Designing a minibinder against a Desulfovibrionaceae peptidase C39 domain protein

The target is a peptidase C39 domain-containing protein from Desulfovibrionaceae.

Target sequence: MVMERVIQENATGCGLACVAMVARVPYAEVRSLAVEHLGFDSIGPFYTDLDDLRYMLDWYGYGVLRWTPFKSYDSVSPLCVLEIERSGIYNHWVLLIKCALDRYVLDPFPDVKTERRRDWWRLRPISYANIIKL

Starting binder, the first parent sequence: MMLELYALLRKVRDAIFLGSSDEVFEKHFKRFDDFFEKHAEEGSEEFREFYVRKRAQLLELGEKARRRRRQ

Modelled complex:
Amino acid sequence: MVMERVIQENATGCGLACVAMVARVPYAEVRSLAVEHLGFDSIGPFYTDLDDLRYMLDWYGYGVLRWTPFKSYDSVSPLCVLEIERSGIYNHWVLLIKCALDRYVLDPFPDVKTERRRDWWRLRPISYANIIKL
Amino acid sequence: MMLELYALLRKVRDAIFLGSSDEVFEKHFKRFDDFFEKHAEEGSEEFREFYVRKRAQLLELGEKARRRRRQ
């Protein structure tokens, strides 16, 4: 499974970018879906929750499994969306990929310079949802 | 109808995450509730289930945000 990082184009667009990465579509296409079907304003903000992520991923043929409190990286599936704790009320969405020889995070936040973060132990995940191809 | 409910939901959530006053939150929350009440009987089971779930989440999230402001 090869995933390419998508950098969020809106300050609040981390969830949209995660959908774009999984679905392999442009960020702007996912943004249009959110505006047209989920009632987001075209200029934002784009504060997505798991219901929003599930809707958009389902649109592209992906299932989002049960939202689960985070325990350890050993218990998550090969592809999942992680909710990362931030200082404010709105948390941050990132994509975790686990394969036989690698484990990395695709972080859509533009200030992250690394395409594939392998310092995943520095993140503060609070929940996750496993993603499957439907 | 679902799209309008989604749009009203966004206004409440935005107020919470942007740190708006309780007055702004209450205004948008009332609009969300009023829209549901107007359309409750004509809406699908999905429409009603969505409202109930999201309303509970909005109350919890709003209280969390108010608690953080007091700290």
């Amino acid at each position: 499974m090869v995933m390419e990082r998508v950098i969020q184009e809106n300050a609040t667009g981390c969830g949209l970018a995660c959908v774009a990465m999984v679905a392999r579509v442009p960020y702007a296409e996912v943004r249009s879906l959110a505006v047209e079907h989920l009632g987001f304003d075209s200029i934002g903000p784009f504060y997505t929750d798991l219901d929003d992520l599930r809707y958009m991923l389902d649109w592209y043929g992906y299932g989002v499994l049960r939202w689960t409190p985070f325990k350890s990286y050993d218990s998550v599936s090969p592809l999942c969306v992680l909710e990362i704790e931030r200082s404010g009320i709105y948390n941050h969405w990132v994509l975790l990929i686990k394969c036989a020889l690698d484990r990395y995070v695709l972080d859509p936040f533009p200030d992250v310079k690394t395409e594939r973060r392998r310092d995943w132990w520095r993140l503060r995940p609070i929940s996750y949802a496993n993603i499957i191809k439907l | 109808m679902m799209l309008e409910l989604y749009a009203l939901l966004r206004k409440v959530r935005d107020a919470i995450f942007l740190g708006s006053s309780d007055e702004v939150f209450e205004k948008h929350f009332k609009r969300f509730d009023d829209f549901f009440e107007k359309h409750a009987e004509e809406g699908s089971e999905e429409f009603r289930e969505f409202y109930v779930r999201k309303r509970a989440q909005l109350l919890e999230l709003g209280e969390k945000a108010r608690r953080r402001r007091r700290q």

Every structure and every outcome below was computed by a model, and nobody has checked any of them at the bench.

1. The first mutant combined L3H, A7L, R13T and Q57Y, three replacements in the binder's helix 1 and one in helix 3. Its predicted binding was far weaker, so the parent sequence stayed. Binder L3 had packed against target H37, and H3 kept only a marginal contact there. Binder R13 had formed a salt bridge with target D49 and a side-chain hydrogen bond to the backbone of target Y47; T13 held no steady contact. L7 and Y57 stayed at the fringe, near target G39 and D49. Losing the positive charge opposite D49 probably hurt, though four replacements made together can't be separated.

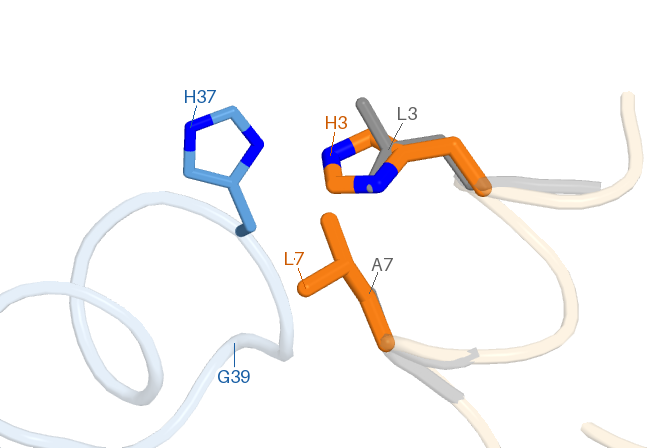
Close-up of L3H and A7L, with the old binder laid onto the new pose: old side chains gray, new ones orange, target residues H37 and G39 blue. Only one of the repeated predictions is pictured each time, with dashes for its possible hydrogen bonds; a bond that most other predictions lack is treated as absent in the text.

2. Next came Y6F, R13A, D14L and F17H, all in helix 1. The modelled interaction was far weaker, and the parent sequence was kept. In the parent, Y6 packed on target L38, D14 on target P45, and F17 on target Y47, I89 and Y90, while R13 made its polar contacts with D49 and Y47. The model could not place this mutant with confidence, so there are no new contacts to read. Alanine can't replace arginine's charge or its side-chain hydrogen bond, which may be part of the problem, but the other three replacements are equally open to blame.

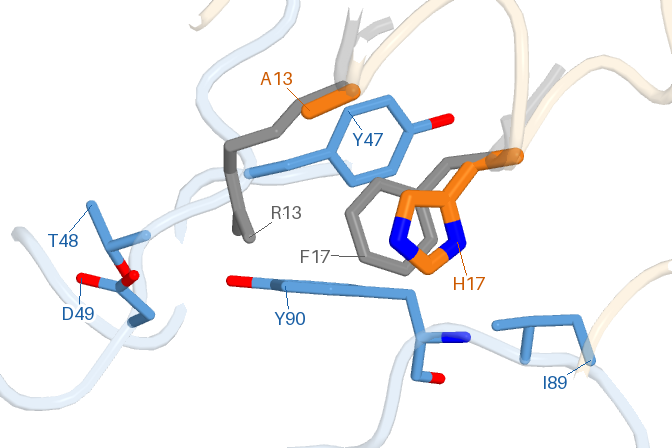
Close-up of F17H and R13A, with the mutant laid onto the earlier design's pose, near target Y47, T48, D49, I89 and Y90.

3. A single replacement followed, A7K, in helix 1. It scored above the parent sequence and became the new parent. A7 had only grazed target G39, whereas K7 packed against it. Lysine is longer than alanine and positively charged, and this patch of the target carries several acidic residues, so the gain plausibly comes from extra reach, favourable charge or both. No salt bridge from K7 was modelled, which leaves the charge argument as an inference.

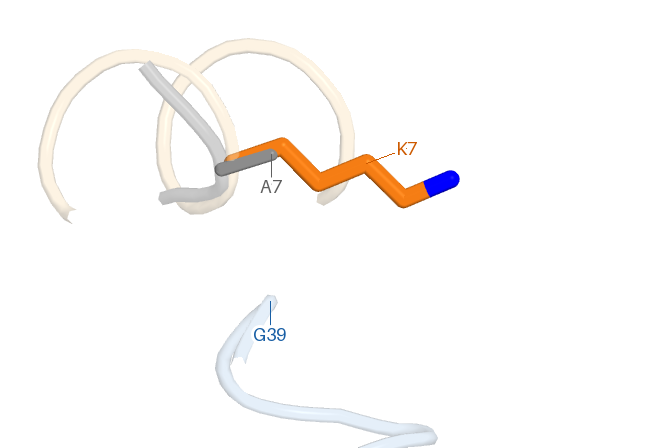
Close-up of A7K beside target G39.

4. D14N changed one helix 1 residue facing target P45. Predicted binding was essentially unchanged, and the replacement was not carried forward. Both D14 and N14 packed on P45. Asparagine is almost the same size as aspartate but has no charge, so the result suggests that the negative charge mattered little here.

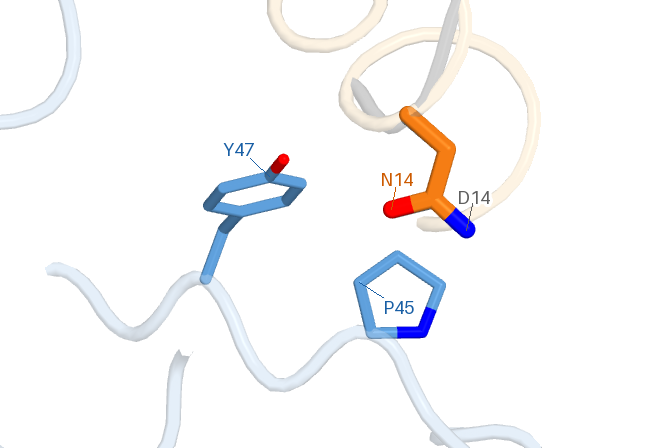
Close-up of D14N near target P45 and Y47.

5. This mutant joined K7R and L18E in helix 1 to R53S and Q57E in helix 3. It scored far below the parent sequence and was dropped. Beforehand, K7 packed on target G39, R53 formed a salt bridge with target D51, L18 sat at the edge of target Y47, and Q57 lay near target D49 and D51. No reliable pose came out for the mutant. Serine can't keep the R53 salt bridge, and E57 would bring a negative charge towards two aspartates, so electrostatics are a reasonable suspect. The shares of the individual replacements remain unknown.

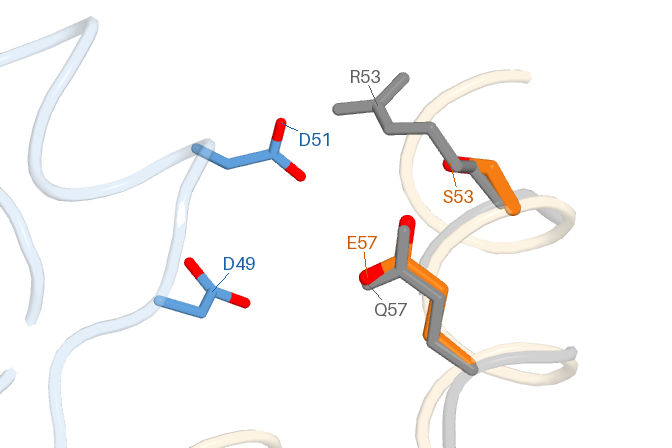
Close-up of Q57E and R53S, with the mutant laid onto the earlier design's pose, near target D49 and D51.

6. L18M was tested alone, towards the end of helix 1's contact surface. The modelled interaction stayed level, so the parent sequence was retained. L18 had made only a marginal contact with target Y47, while M18 packed on it more fully. Leucine and methionine are both hydrophobic and similar in size, which may be why the swap was tolerated. The additional contact brought no predicted benefit.

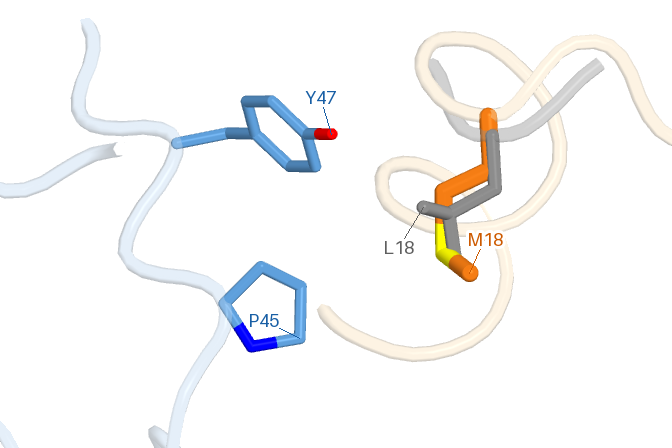
Close-up of L18M near target P45 and Y47.

7. R68A removed a long, charged side chain from helix 3. Predicted binding was about as strong as before, and the parent sequence was left as it was. R68 had hydrogen-bonded through its side chain to the backbone of target G88 and packed on target I89; A68 was left with a slight contact to I89. Losing a visible hydrogen bond at no predicted cost suggests that this one contributes little, perhaps because it sits at an exposed edge.

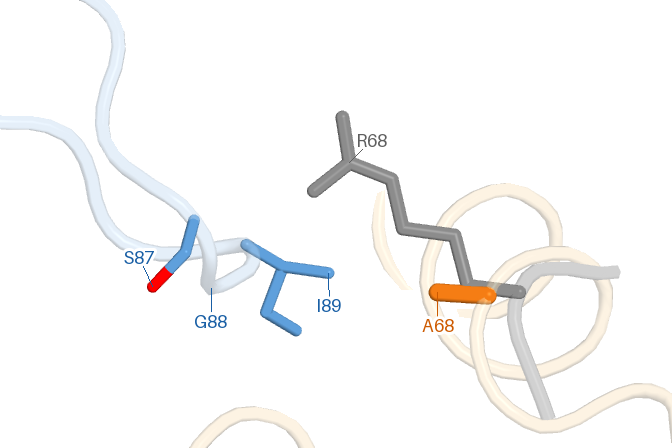
Close-up of R68A near target S87, G88 and I89.

8. F17W exchanged one aromatic residue for a larger one in helix 1. The modelled interaction became far weaker, and the parent sequence stayed. F17 had packed on target Y47, I89 and Y90. W17 kept Y47 and Y90, lost I89 and reached target T12 and P45 instead. Around it, binder R13 gave up its side-chain hydrogen bond to the Y47 backbone and its packing on D49, turning towards Y90. Tryptophan's extra bulk probably forced this rearrangement. Since this was a single replacement, the loss does belong to F17W.

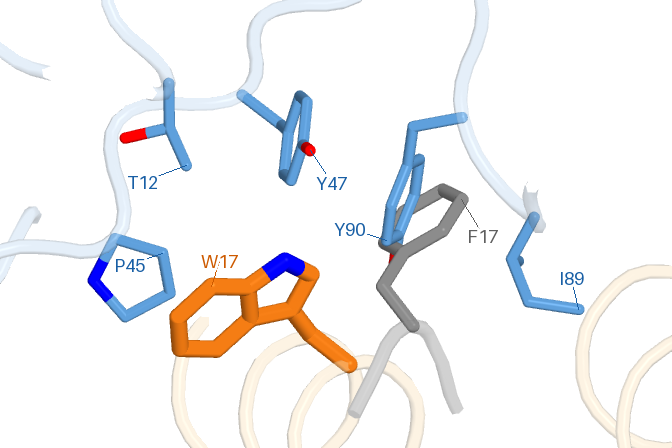
Close-up of F17W among target T12, P45, Y47, I89 and Y90.

9. Y6I, D14F, F17V and L18M were combined along helix 1. This mutant scored far below the parent sequence and was not kept. I6 held target L38 only loosely, where Y6 had packed on it. F14 still packed on target P45, and V17 still touched Y47, I89 and Y90, but M18 had no steady contact. Binder R13 lost its hydrogen bond to the Y47 backbone while gaining a salt bridge with target D52. L18M had been neutral alone, so the trouble more likely lies with the other replacements or their combination.

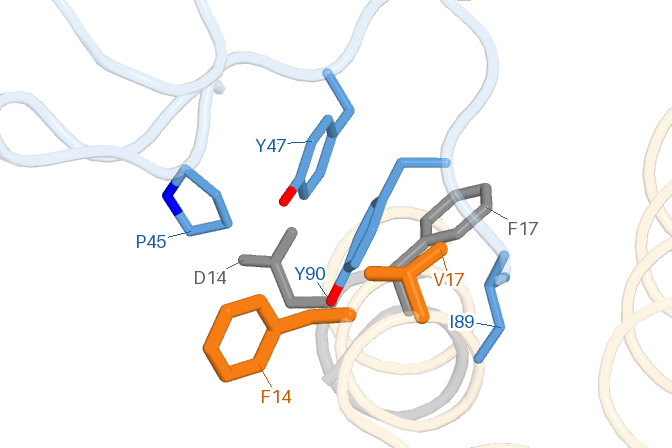
Close-up of F17V and D14F near target P45, Y47, I89 and Y90.

10. A40K altered helix 2, away from the interface. Predicted binding was stronger, and the mutant became the new parent sequence. Neither A40 nor K40 had a steady contact with the target, so the contacts don't explain the gain. A long-range effect of the added positive charge is possible, but nothing in the modelled interface demonstrates it.

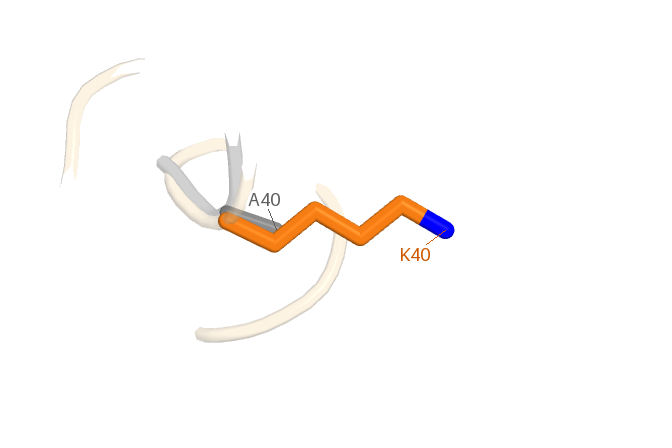
Close-up of A40K, with no target residue close enough to be drawn.

11. R10W replaced an arginine in the middle of helix 1's contact surface. Predicted binding was far weaker, and the parent sequence was retained. R10 had formed a salt bridge with target D52, a side-chain hydrogen bond to the backbone of target L38, and packing contacts with target G39 and F40. The mutant's pose was too uncertain to interpret. Tryptophan has no positive charge to pair with D52, which is the likeliest reason for the drop. With only one replacement made, the effect can be assigned to this position.

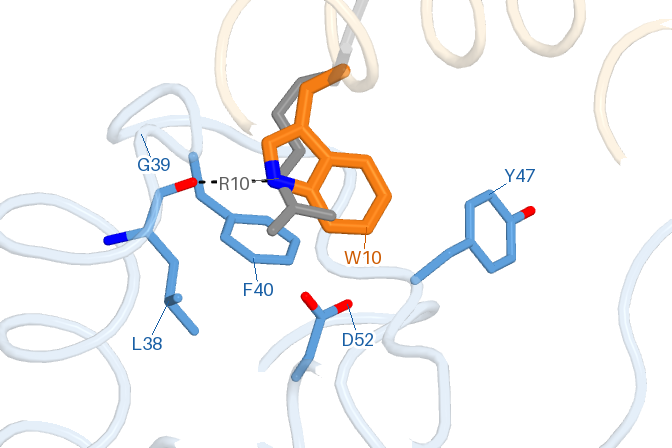
Close-up of R10W near target L38, G39, F40, Y47 and D52.

12. L3V, Y6M and F17L in helix 1 were combined with R68N in helix 3. The mutant scored below the parent sequence, a plain loss but not among the most severe, and it was set aside. V3 only brushed target H37 and G39, whereas L3 had packed on H37. M6 and L17 kept their predecessors' packing partners. N68 still packed on target I89 but lost the side-chain hydrogen bonds to the backbone of target S87 and G88. Binder R13 also lost its salt bridge with D49. That last change may matter, though the replacements can't be ranked.

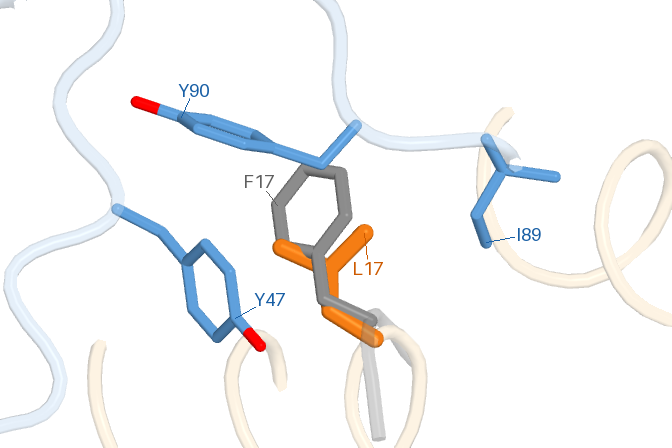
Close-up of F17L near target Y47, I89 and Y90.

13. K7E and F17Q in helix 1 were joined with R53A and R68L in helix 3. The modelled interaction was far weaker, and the parent sequence stayed. K7 had packed on target G39, F17 on Y47, I89 and Y90, R53 had held target D51 in a salt bridge, and R68 had contacted S87, G88 and I89. The model gave no trustworthy placement for the mutant. Three positive charges disappeared and one negative charge arrived, an unfavourable shift beside an acidic patch, but this test alone can't say which replacement mattered most.

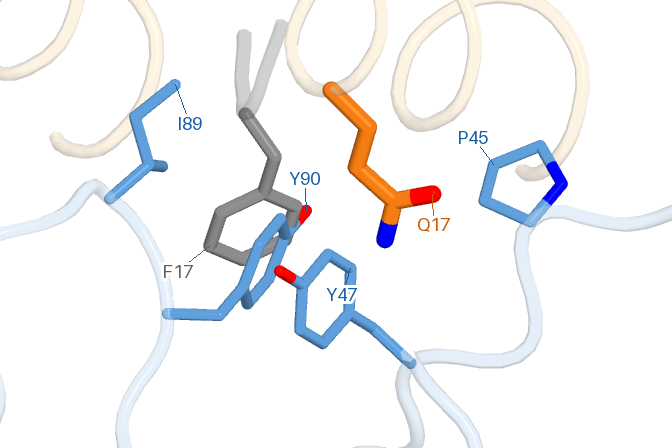
Close-up of F17Q near target P45, Y47, I89 and Y90.

14. K7E was then made by itself. Predicted binding was weaker, and the replacement was rejected. E7 packed on target G39 just as K7 had, while binder K54 lost its packing on target D51 and A65 lost its packing on I89. Because the direct contact survived, the reversed charge is the likelier cause, which agrees with the gain from A7K. The drop was smaller than in the previous mutant, so K7E probably wasn't the whole story there.

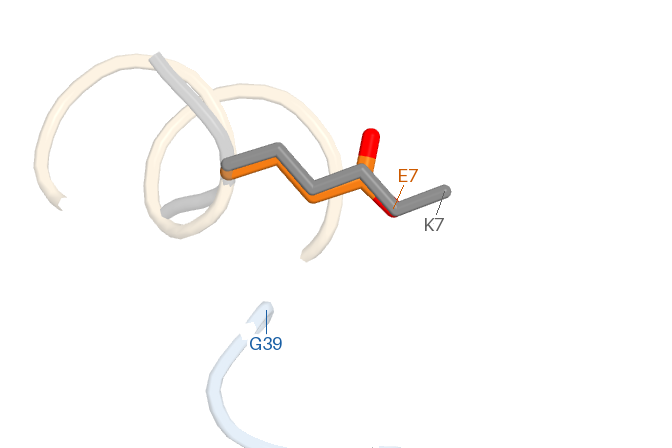
Close-up of K7E beside target G39.

15. L3M, D14A, I16K and F17Y were all placed in helix 1. The mutant scored far below the parent sequence and went no further. M3 still packed on target H37, and Y17 kept all three of F17's partners. A14 packed on P45 and also on Y47, while K16 came only marginally near I89. In helix 3, Q57 gained a hydrogen bond to target D51, and K54 lost its packing there. So much contact survived that the list doesn't explain so large a loss.

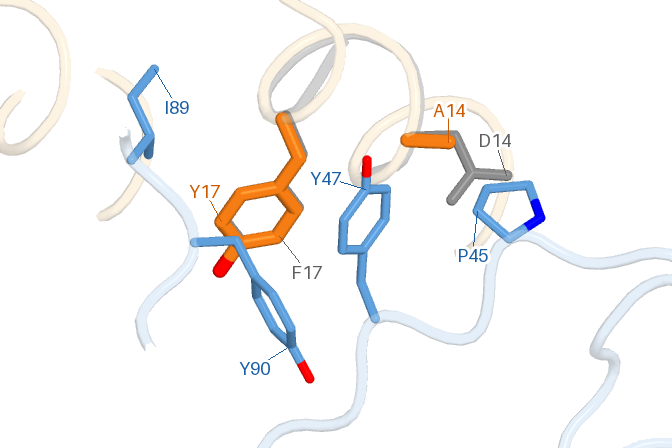
Close-up of F17Y and D14A near target P45, Y47, I89 and Y90.

16. This mutant carried Y6R, D14N and F17G in helix 1 and R53K in helix 3. It scored above the parent sequence and replaced it. R6 still packed on target L38, N14 on P45, and K53 kept the salt bridge with D51. G17 lost F17's side-chain packing, but its backbone formed a hydrogen bond to target Y47. Nearby, binder R13 formed a backbone hydrogen bond to Y90 and packed on it, and I16 packed on I89; R13's packing on D49 and L18's on Y47 were lost. Removing the bulky ring may have allowed a closer backbone approach, but the gain can't be credited to any one replacement.

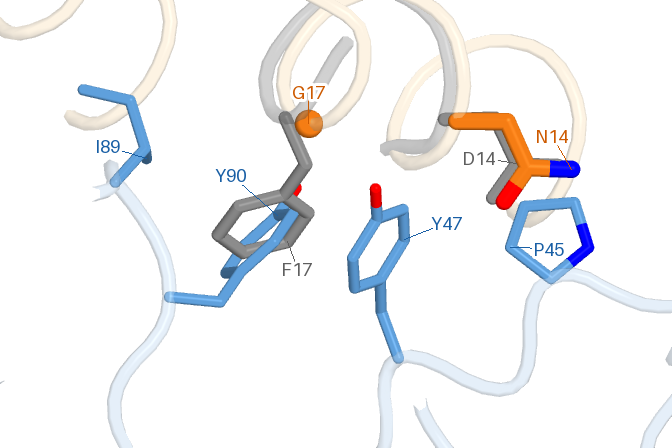
Close-up of F17G and D14N near target P45, Y47, I89 and Y90.

17. R10F, R13I and L18I in helix 1 were combined with K53H in helix 3. Predicted binding was far weaker, and the parent sequence was kept. R10 had bridged to target D52, K53 had bridged to D51, and R13 had hydrogen-bonded to Y47 and Y90. No dependable pose was obtained. F10 and I13 can't carry a positive charge, so lost electrostatics are a likely contributor. The earlier R10W result makes position 10 a strong suspect, without isolating it here.

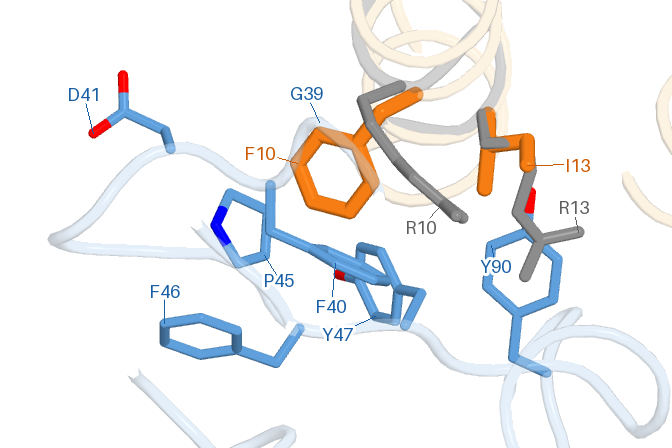
Close-up of R10F and R13I, with the mutant laid onto the earlier design's pose, near target G39, F40, D41, P45, F46, Y47 and Y90.

18. R68K swapped one positively charged residue for another in helix 3. The modelled interaction neither gained nor lost appreciably, and the parent sequence stayed. R68 had hydrogen-bonded through its side chain to the backbone of target S87 and packed on G88 and I89. K68 hydrogen-bonded to the backbone of both S87 and G88 and kept packing on I89. The similar charge and reach offer a simple reason for the even result.

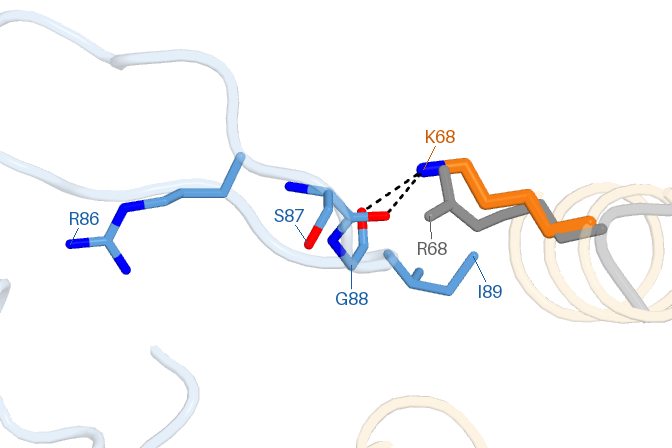
Close-up of R68K near target R86, S87, G88 and I89.

19. R68L put a hydrophobic residue at the same helix 3 position. Predicted binding was again about equal, and the replacement was not adopted. L68 packed on target I89 but lost the hydrogen bond to the S87 backbone and the packing on G88; binder I16 also lost its contact with Y90. Hydrophobic contact with I89 may have offset the missing polar contact. Alanine had also been tolerated here, so position 68 doesn't appear to need a charge.

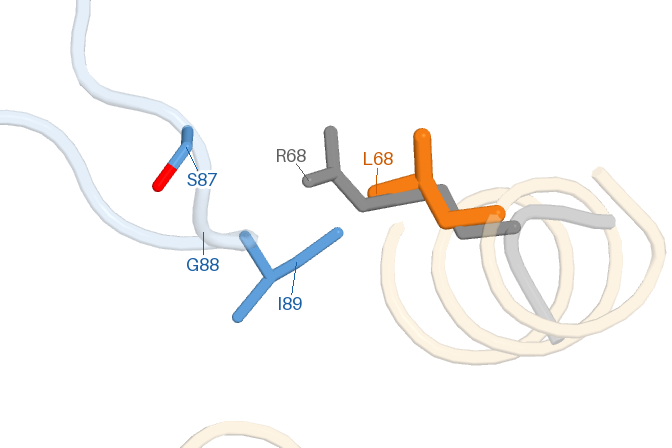
Close-up of R68L near target S87, G88 and I89.

The best design overall was mutant 16, which carries A7K and A40K along with its own four replacements. Its predicted binding is far stronger than that of the starting binder.

Final binder sequence: MMLELRKLLRKVRNAIGLGSSDEVFEKHFKRFDDFFEKHKEEGSEEFREFYVKKRAQLLELGEKARRRRRQ

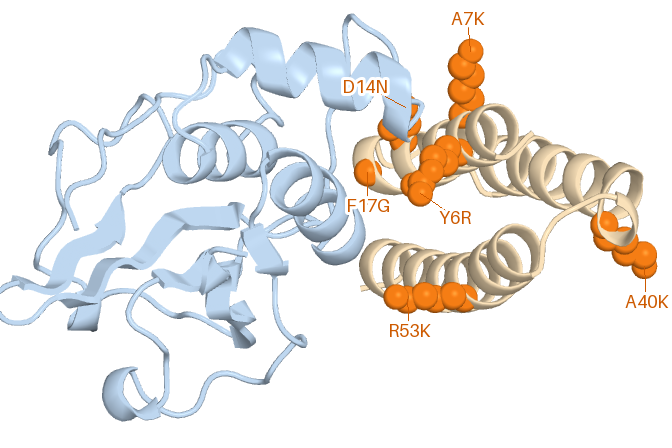
The whole final complex, with the target pale blue, the binder pale orange, and the side chains that differ from the start shown as orange spheres.

What this target wants from a binder, as far as the predictions go, is positive charge facing its acidic patch. Position 10 is the clearest case: they favor keeping arginine, which reaches target D52 and the L38 backbone, and avoiding bulky uncharged aromatics. Position 7 favors lysine over alanine or glutamate beside G39. Positions 13 and 53 point the same way less firmly. Mutants that lost the positive charge at 13 did badly, as did those with serine, alanine or histidine at 53, but always in company with other replacements. Lysine at 53 kept the salt bridge with D51 in the best design.

Along the rest of helix 1, the predictions favor a fit without excess bulk. Leucine at 3 packs on H37, and arginine at 6 works in the final combination against L38. Asparagine at 14 is as acceptable as aspartate next to P45. At 17, tryptophan is best avoided; glycine belongs to the best design, but it was never tested alone, so its own value is unknown. Leucine or methionine suits position 18.

Position 68 is forgiving: arginine, lysine, alanine and leucine all came out about level, so it is a sensible place to adjust other properties. Lysine at 40 is favored too, for reasons the contacts don't reveal. More broadly, added contacts didn't guarantee stronger predicted binding, and single replacements taught more than bundles of four.